The binder covered a largely helical face of ComK, the Bacillus competence protein, where aromatic and small hydrophobic side chains lay among lysines and arginines, with a loop along one edge. Every structure and binding effect here was computed, and experiments would be needed to confirm them.

Target sequence: MNLKQIISSYVISPKTQALLPERHIDYCTKIVETDQTYYINTPILSLIEQACLEGYSTYEGRRAAVKHFTGYHKKIPIPIIPSQNIFAFPTLSPQQFDCCWLFPKHIQSIQPSPQNKTHSIVKMKNNQILLIKQSYNILRKQMHRSAFTMVIQRDRASIHN

Starting sequence of the 71-residue minibinder: NDDDDDEEFLANLDDLFDDDDDDEPVSPEVARFRQLSIQFLKQLARTSGRPLSSFTFEELADSFARFLARQ

Folding the sequences together gives this model.
Amino acid sequence: MNLKQIISSYVISPKTQALLPERHIDYCTKIVETDQTYYINTPILSLIEQACLEGYSTYEGRRAAVKHFTGYHKKIPIPIIPSQNIFAFPTLSPQQFDCCWLFPKHIQSIQPSPQNKTHSIVKMKNNQILLIKQSYNILRKQMHRSAFTMVIQRDRASIHN
Amino acid sequence: NDDDDDEEFLANLDDLFDDDDDDEPVSPEVARFRQLSIQFLKQLARTSGRPLSSFTFEELADSFARFLARQ
Repeated sequence: MNLKQIISSYVISPKTQALLPERHIDYCTKIVETDQTYYINTPILSLIEQACLEGYSTYEGRRAAVKHFTGYHKKIPIPIIPSQNIFAFPTLSPQQFDCCWLFPKHIQSIQPSPQNKTHSIVKMKNNQILLIKQSYNILRKQMHRSAFTMVIQRDRASIHN
Repeated sequence: NDDDDDEEFLANLDDLFDDDDDDEPVSPEVARFRQLSIQFLKQLARTSGRPLSSFTFEELADSFARFLARQ
């Protein structure tokens, strides 16, 4: 019997693999960690915003910086804990309820879902499997964009230290 | 087959940067970044002997950083 762990507060950490929307009266977000899964009644974007504030800057400020240096305008990957290579990308517009946020450091591979080619199967490095309602090509592009965002962020940081 | 998917993916690399308001001018630095990103993915697909889909986040970042250092 699988009992859901419903929690009242959460701070994104290096163990966070994914934030998934949930349609339920008591919670709206499923948090997938390396060893555990939690459920919380806090919207996904709010958790992202809080994680940015823990690093003493705003989500909108980080988004604007990535846009400025990369030219990305939609589904912008966000540095969460860049000193630990923790980045996250959205699968849709972050304003959409169905948007997931994935942490590419934890991703081993992505492949199209054999049941629906507009969906993807994401395999995590710990062998967890997530079904994501977004196309393989878009998720693959988001992986590339996240990697390029990390490289540019590290390059700019080294110039100004 | 992952290798066949790379050719179609590479043909559509402009999607990395597609936006509704593409009339806005970009800085020379952003234009250079876009050009290098596209060149990198094409070179990685051609020379690595692996499908692009097989690379992890860290592998992509390390390979891109090395690519940039050689430019």

The binder's first helix lay against the target's Arg140, Lys141 and Arg145, its second crossed Phe148, and its third rested on Ala147 and Val151. Each mutant was made from the best design so far, called the parent, and compared with it. Edited residues always belong to the binder, and the residues they touched belong to the target.

The first mutant had serine in place of Asp15, which had formed a salt bridge with Lys141, and alanine in place of Phe17, which had leaned on Tyr72. Predicted binding stayed about level. Neither new side chain held a steady contact, but a salt bridge between the binder's Asp19 and the target's Lys75 may have compensated.

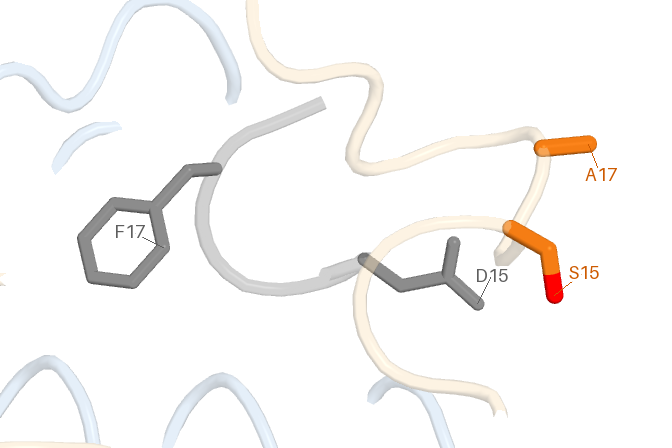
Serine in place of Asp15 and alanine in place of Phe17, with the old binder overlaid on the new pose; close-ups show old side chains gray, new ones orange and target residues blue, though none is near enough here. Each close-up shows one of several predicted models, with close polar atoms joined by dashes; the discussion ignores those that don't recur across predictions.

Next came glutamine in place of Phe9, which had lain against Arg140, Lys141 and His144, and threonine in place of Asp19, which had no steady partner. Computed affinity was neither clearly gained nor lost. Neither replacement engaged the target, suggesting that this parent depended little on the phenyl ring.

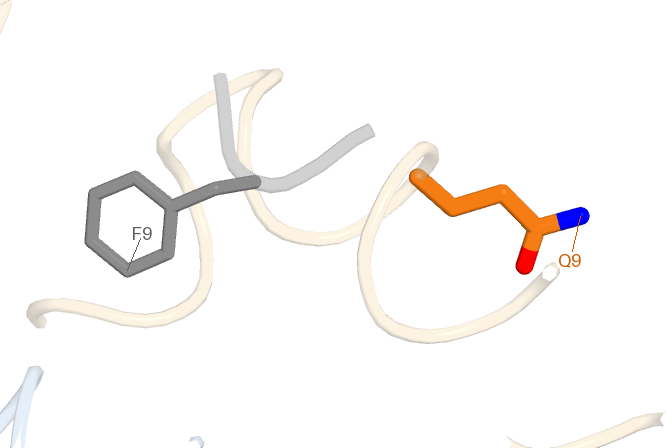
Glutamine in place of Phe9, with the old binder overlaid on the new pose and no target residue near enough to draw.

Another mutant combined lysine in place of Asp6, glutamine in place of Phe33, tryptophan in place of Phe64 and alanine in place of Leu68. Asp6 had paired with Arg140, Phe33 had touched Thr70, Tyr72, Phe148 and Ile152, Phe64 had met Phe148 and Val151, and Leu68 had grazed Val151. It fell far short of the parent in predicted binding. Lys6 lost the salt bridge, and Gln33 left Phe148 while hydrogen-bonding to the backbone of Phe69. Trp64 kept the old partners and Ala68 had none. Charge reversal and poorer hydrophobic fit were both plausible causes.

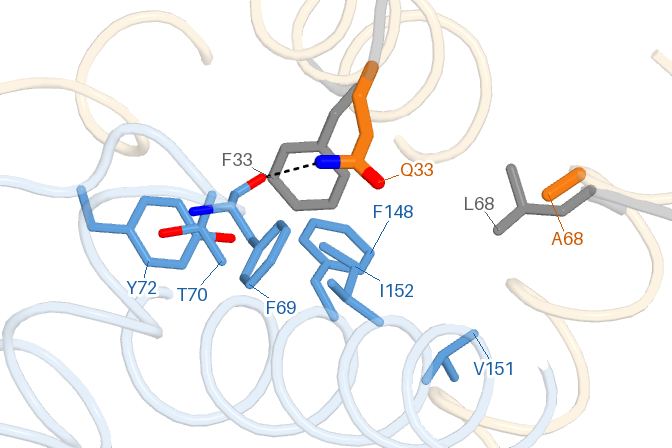
Glutamine in place of Phe33 and alanine in place of Leu68, with target residues including Phe69, Phe148, Val151 and Ile152.

Isoleucine in place of Leu16 came with tryptophan in place of Phe40. Leu16 had touched Lys141 and made a backbone hydrogen bond to Arg145, while Phe40 had rested on Phe148. The pair greatly destabilized the modelled complex. Ile16 lacked that hydrogen bond, although both new residues touched Phe148. The contacts explained little, though the larger tryptophan may have been hard to accommodate.

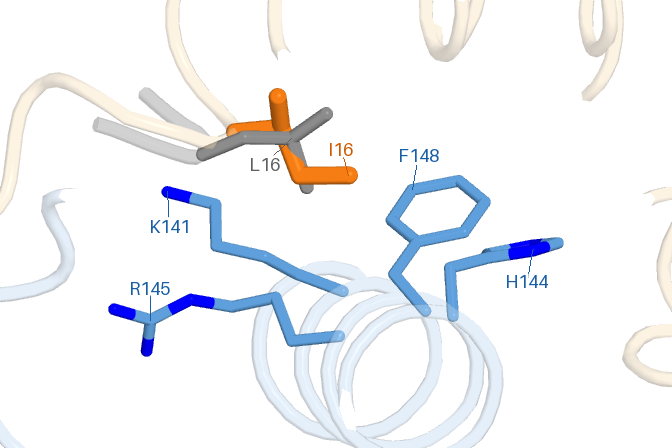
Isoleucine in place of Leu16, with the target's Lys141, His144, Arg145 and Phe148.

The following mutant carried glutamine in place of Asp15, valine in place of Phe17, leucine in place of Asp19 and phenylalanine in place of Ser37. Asp15 had paired with Lys141, Phe17 had met Tyr72, Asp19 had been free, and Ser37 had touched Phe148. These edits were predicted to roughly preserve affinity. The pose shifted, and of the new residues only Phe37 held the target, at His144 and Phe148. Its added packing may have offset the losses.

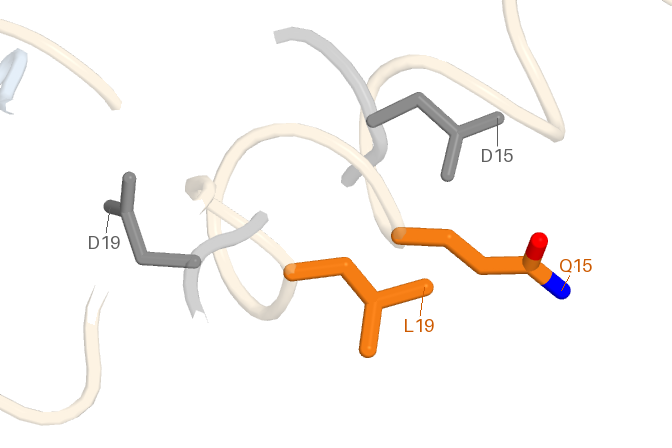
Leucine in place of Asp19 and glutamine in place of Asp15, with the old binder overlaid on the new pose and no target residue near enough to draw.

Aspartate in place of Leu16, the neighbor of Lys141 and Arg145, was paired with histidine in place of Glu24, which had brushed His73. For predicted binding, this was about neutral. His24 found no partner, while Asp16 formed a salt bridge with Lys141, perhaps replacing lost packing with charge attraction.

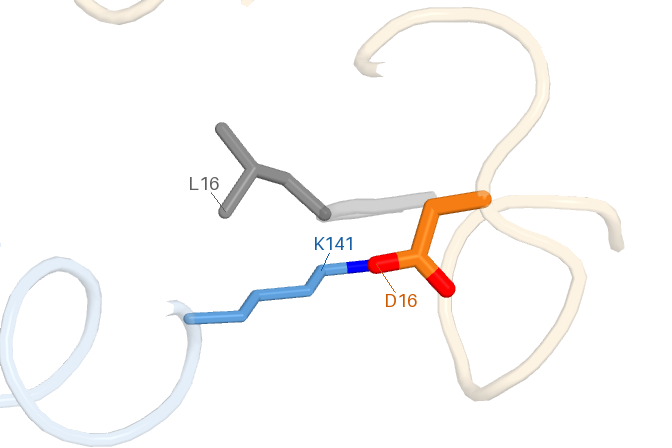
Aspartate in place of Leu16 beside the target's Lys141, with the old binder overlaid on the new pose.

Glutamate then stood in place of Phe9, which had covered Arg140, Lys141 and His144, and threonine in place of Val30, which had touched Thr70 and Gly71. Modelled binding hardly moved. Thr30 hydrogen-bonded to the backbone of His68. Glu9 paired with Arg140 as the binder's Asp6 let go, so one salt bridge apparently just replaced another.

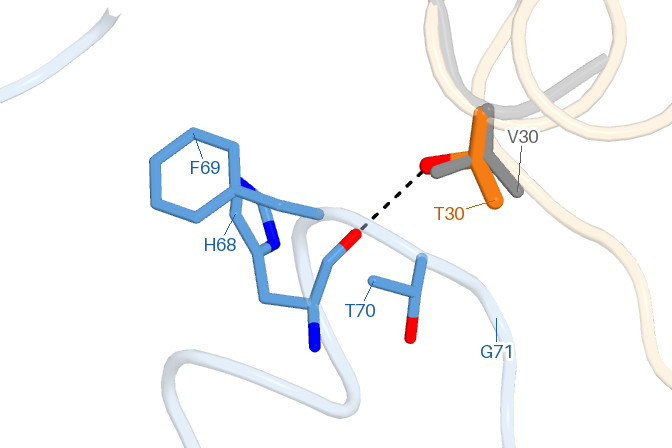
Threonine in place of Val30, with the target's His68, Phe69, Thr70 and Gly71.

The next edits were phenylalanine in place of Ser37, beside Phe148, and threonine in place of Leu60, which had touched His144. Predicted affinity was gained, and this mutant became the parent. Phe37 spanned His144 and Phe148, Thr60 settled on Ala147, and the binder's Phe17 now reached Phe148 too. Phe37 had brought no net gain in its earlier company, so the benefit may have needed the smaller residue at 60 to make room, or Phe17 to remain.

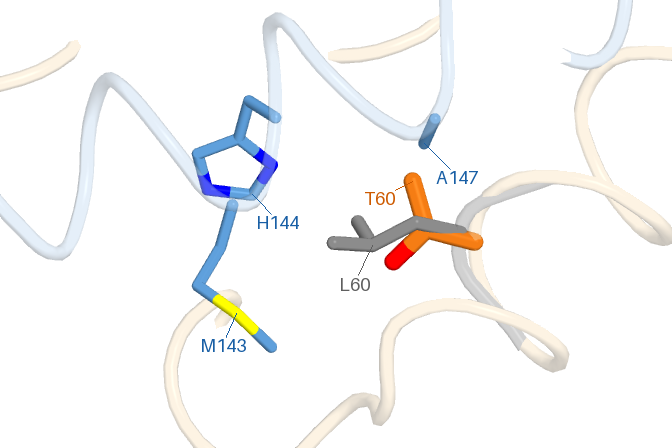
Threonine in place of Leu60, with the target's Met143, His144 and Ala147.

This parent received tyrosine in place of Phe9, glycine in place of both Asp20 and Asp21, and glutamine in place of Arg34. Phe9 had touched Arg140 and His144, Asp20 had skimmed Lys74, Asp21 had been free, and Arg34 had hydrogen-bonded to the backbone of Thr70 and Gly71. The mutant outperformed the parent in predicted binding and succeeded it. Tyr9 added a hydrogen bond to His144 and packing against Lys141, while Gln34 kept the bond to Thr70. The glycines touched nothing steadily, but their flexibility may have helped the binder's Asp19 reach the backbone of the target's Lys74. No edit could be credited alone.

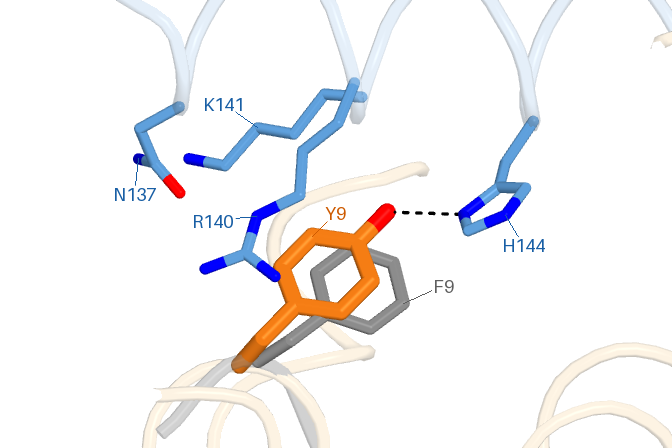
Tyrosine in place of Phe9, with the target's Asn137, Arg140, Lys141 and His144.

Then came serine in place of Asp3, glutamate in place of Asp19, isoleucine in place of Val30 and arginine in place of Phe64. Asp3 had been free, Asp19 had hydrogen-bonded to His73 and Lys74, Val30 had touched Phe69 and Thr70, and Phe64 had covered Phe148 and Val151. The modelled complex was strongly destabilized. Ser3 stayed free, Ile30 kept the old partners, and Glu19 lost the hydrogen bonds. Arg64 paired with Asp155 but left Phe148, probably a poor exchange on a hydrophobic patch.

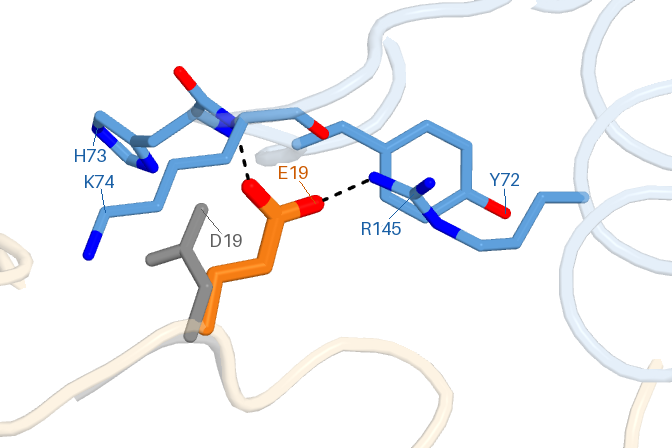
Glutamate in place of Asp19, with the target's Tyr72, His73, Lys74 and Arg145.

Tyrosine in place of Phe33, which had lain on Phe148 and Ile152, accompanied lysine in place of Ala65, at the edge of Val151. The pair was predicted to leave affinity much the same. Tyr33 added a hydrogen bond to Asp155, while Lys65 touched Val151 but approached the like-charged Arg154, so gain and cost may have cancelled.

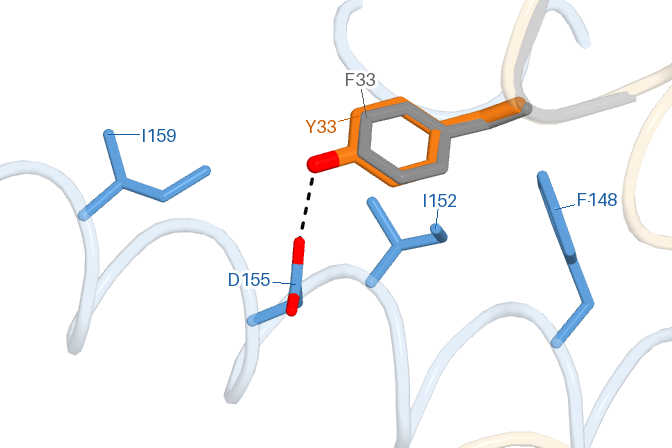
Tyrosine in place of Phe33, with the target's Phe148, Ile152, Asp155 and Ile159.

Tyrosine in place of Phe33 returned with methionine in place of Leu52, asparagine in place of Phe57 and leucine in place of Phe64. Phe33 and Phe64 had flanked Phe148, Leu52 had touched His144, and Phe57 had nestled among Phe87, Pro104, Lys105, Ser146, Ala147 and Met150. For predicted binding, the combination was detrimental. Tyr33 and Leu64 kept the old partners and Met52 loosened, but Asn57 reached only Pro104 and Met143. Leaving that largely hydrophobic pocket underfilled was the likeliest cost.

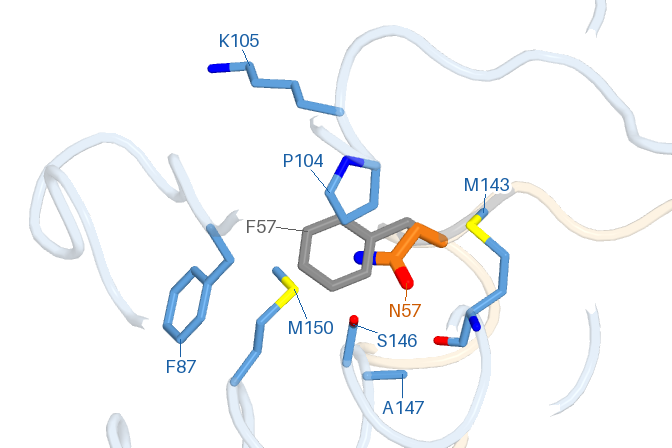
Asparagine in place of Phe57, with target residues including Phe87, Pro104, Met143 and Met150.

A further mutant had aspartate in place of Phe17, lysine in place of Glu29, asparagine in place of Thr60 and phenylalanine in place of Ala61. Phe17 had touched Tyr72 and Phe148, Glu29 had paired with Arg156, and Thr60 and Ala61 had sat on Ala147. Predicted binding dropped sharply. No reliable pose emerged, so contacts could not explain it. Charge beside aromatic rings, repulsion from Arg156 and crowding at Ala147 were all possibilities.

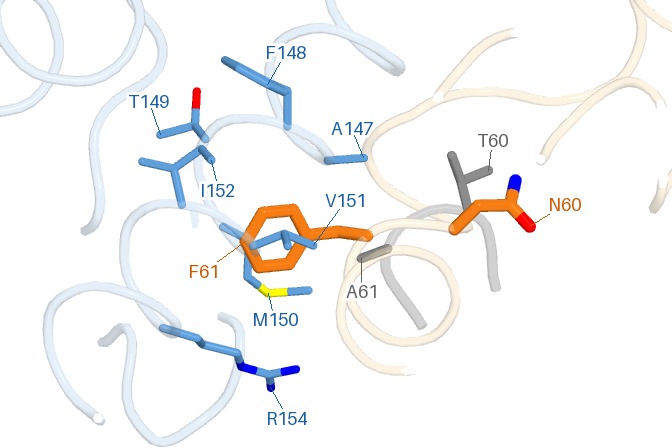
Phenylalanine in place of Ala61 and asparagine in place of Thr60, overlaid on the parent's pose, with target residues including Ala147, Met150 and Val151.

Isoleucine in place of Asp3 was joined by tyrosine in place of both Asp5 and Val30, and aspartate in place of Leu16. Asp3 had been free, Asp5 had grazed Tyr136 and Arg140, Val30 had met Phe69 and Thr70, and Leu16 had touched Lys141, His144 and Arg145. Much computed affinity was lost. Ile3 stayed free, Tyr5 reached Pro112 and Tyr136, and Tyr30 extended to Asp155 and Arg156. Asp16 kept only Lys141, without the salt bridge seen when it was tolerated earlier. That loss, or the bulk at 30, may have outweighed the new contacts.

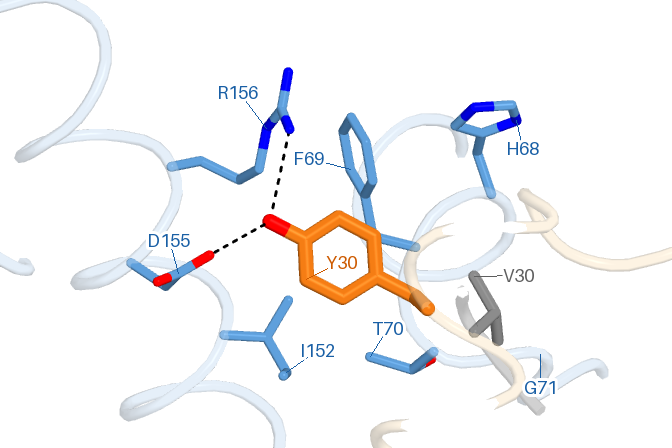
Tyrosine in place of Val30, with target residues including Phe69, Ile152, Asp155 and Arg156.

Histidine in place of Phe33, the partner of Phe148 and Ile152, came with valine in place of Ala65, near Val151. This mutant roughly matched the parent in modelled binding. His33 kept both partners and Val65 rested on Val151, suggesting that a smaller, more polar ring sufficed at 33.

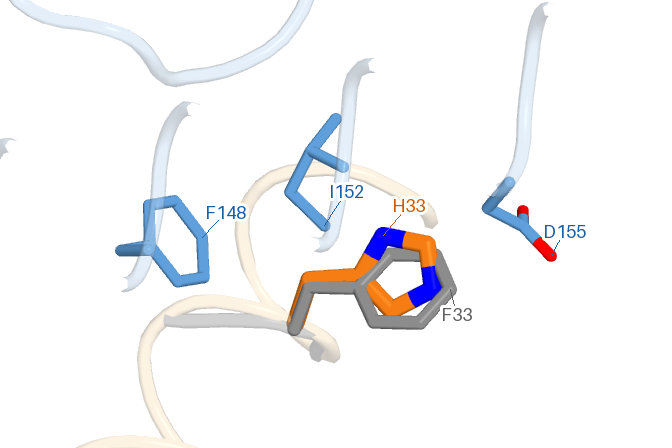
Histidine in place of Phe33, with the target's Phe148, Ile152 and Asp155.

Tryptophan in place of Phe37, which had spanned His144 and Phe148, was combined with asparagine in place of Leu68, which had brushed Val151. The predicted stability of the complex was essentially unchanged. Asn68 made no steady contact, and Trp37 covered Ala147, Phe148 and Val151. The binder's Ala61 left Ala147 and its Phe64 left Phe148, so the larger ring seemed to take over its neighbors' work.

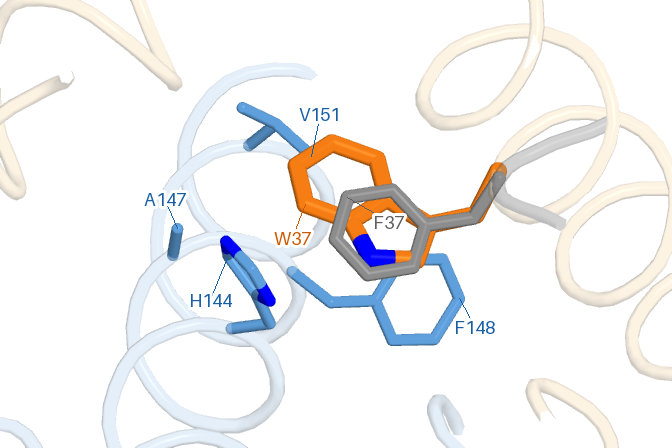
Tryptophan in place of Phe37, with the target's His144, Ala147, Phe148 and Val151.

Valine in place of Phe17, which had touched Tyr72 and Phe148, went with isoleucine in place of Ala61, which had sat on Ala147. The pair was predicted to reduce affinity. Val17 lost Phe148, a contact that the starting design, tolerant of this edit, had never had. Ile61 added Met150 and Val151, but the binder's Phe57 lost the target's Phe87, as though the extra bulk had nudged the third helix.

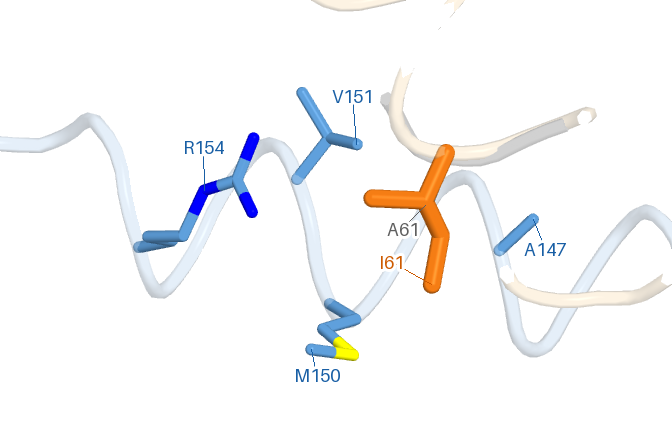
Isoleucine in place of Ala61, with the target's Ala147, Met150, Val151 and Arg154.

Serine in place of Asp19, which had hydrogen-bonded to His73 and Lys74, was tried with alanine in place of Phe33, which had covered Phe148 and Ile152. For computed binding, these edits were close to neutral. Ser19 disengaged and Ala33 kept only Phe148. The binder's Asp18 took over the backbone bond to the target's Lys74 and paired with Arg145, probably cushioning the loss.

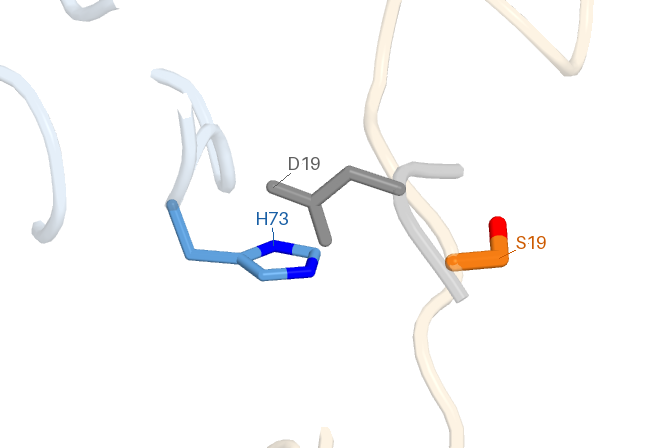
Serine in place of Asp19 beside the target's His73, with the old binder overlaid on the new pose.

The best design overall was the ninth mutant, which carried Phe37 and Thr60 together with Tyr9, Gly20, Gly21 and Gln34. It was predicted to bind better than the start, with a confidently modelled interface.

Final sequence: NDDDDDEEYLANLDDLFDDGGDDEPVSPEVARFQQLFIQFLKQLARTSGRPLSSFTFEETADSFARFLARQ

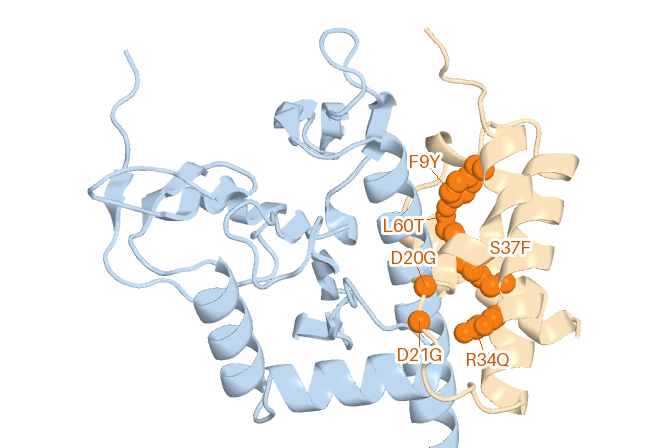
The whole final complex, with the target pale blue, the binder pale orange and side chains that differ from the start as orange spheres.

The predictions favored hydrophobic cover over the target's His144, Ala147, Phe148 and Val151, supplied by the binder's Phe17, Phe37 and Phe64, with Phe57 filling the pocket near the target's Phe87 and Pro104. They favored small residues at binder positions 60 and 61, and modest size at 30. Around this core they favored tyrosine at 9, leucine at 16, and acidic residues facing the target's basic rim, along with a flexible loop offering an aspartate to its Lys74. Binder positions 33 and 65 were comparatively forgiving.

The changes to avoid were bulk at binder positions 40 or 61, a small polar residue at 57, replacement of Phe64, and lysine at 6 or 29, opposite target arginines. Each appeared only alongside other edits, so these warnings remained inferences from the predictions.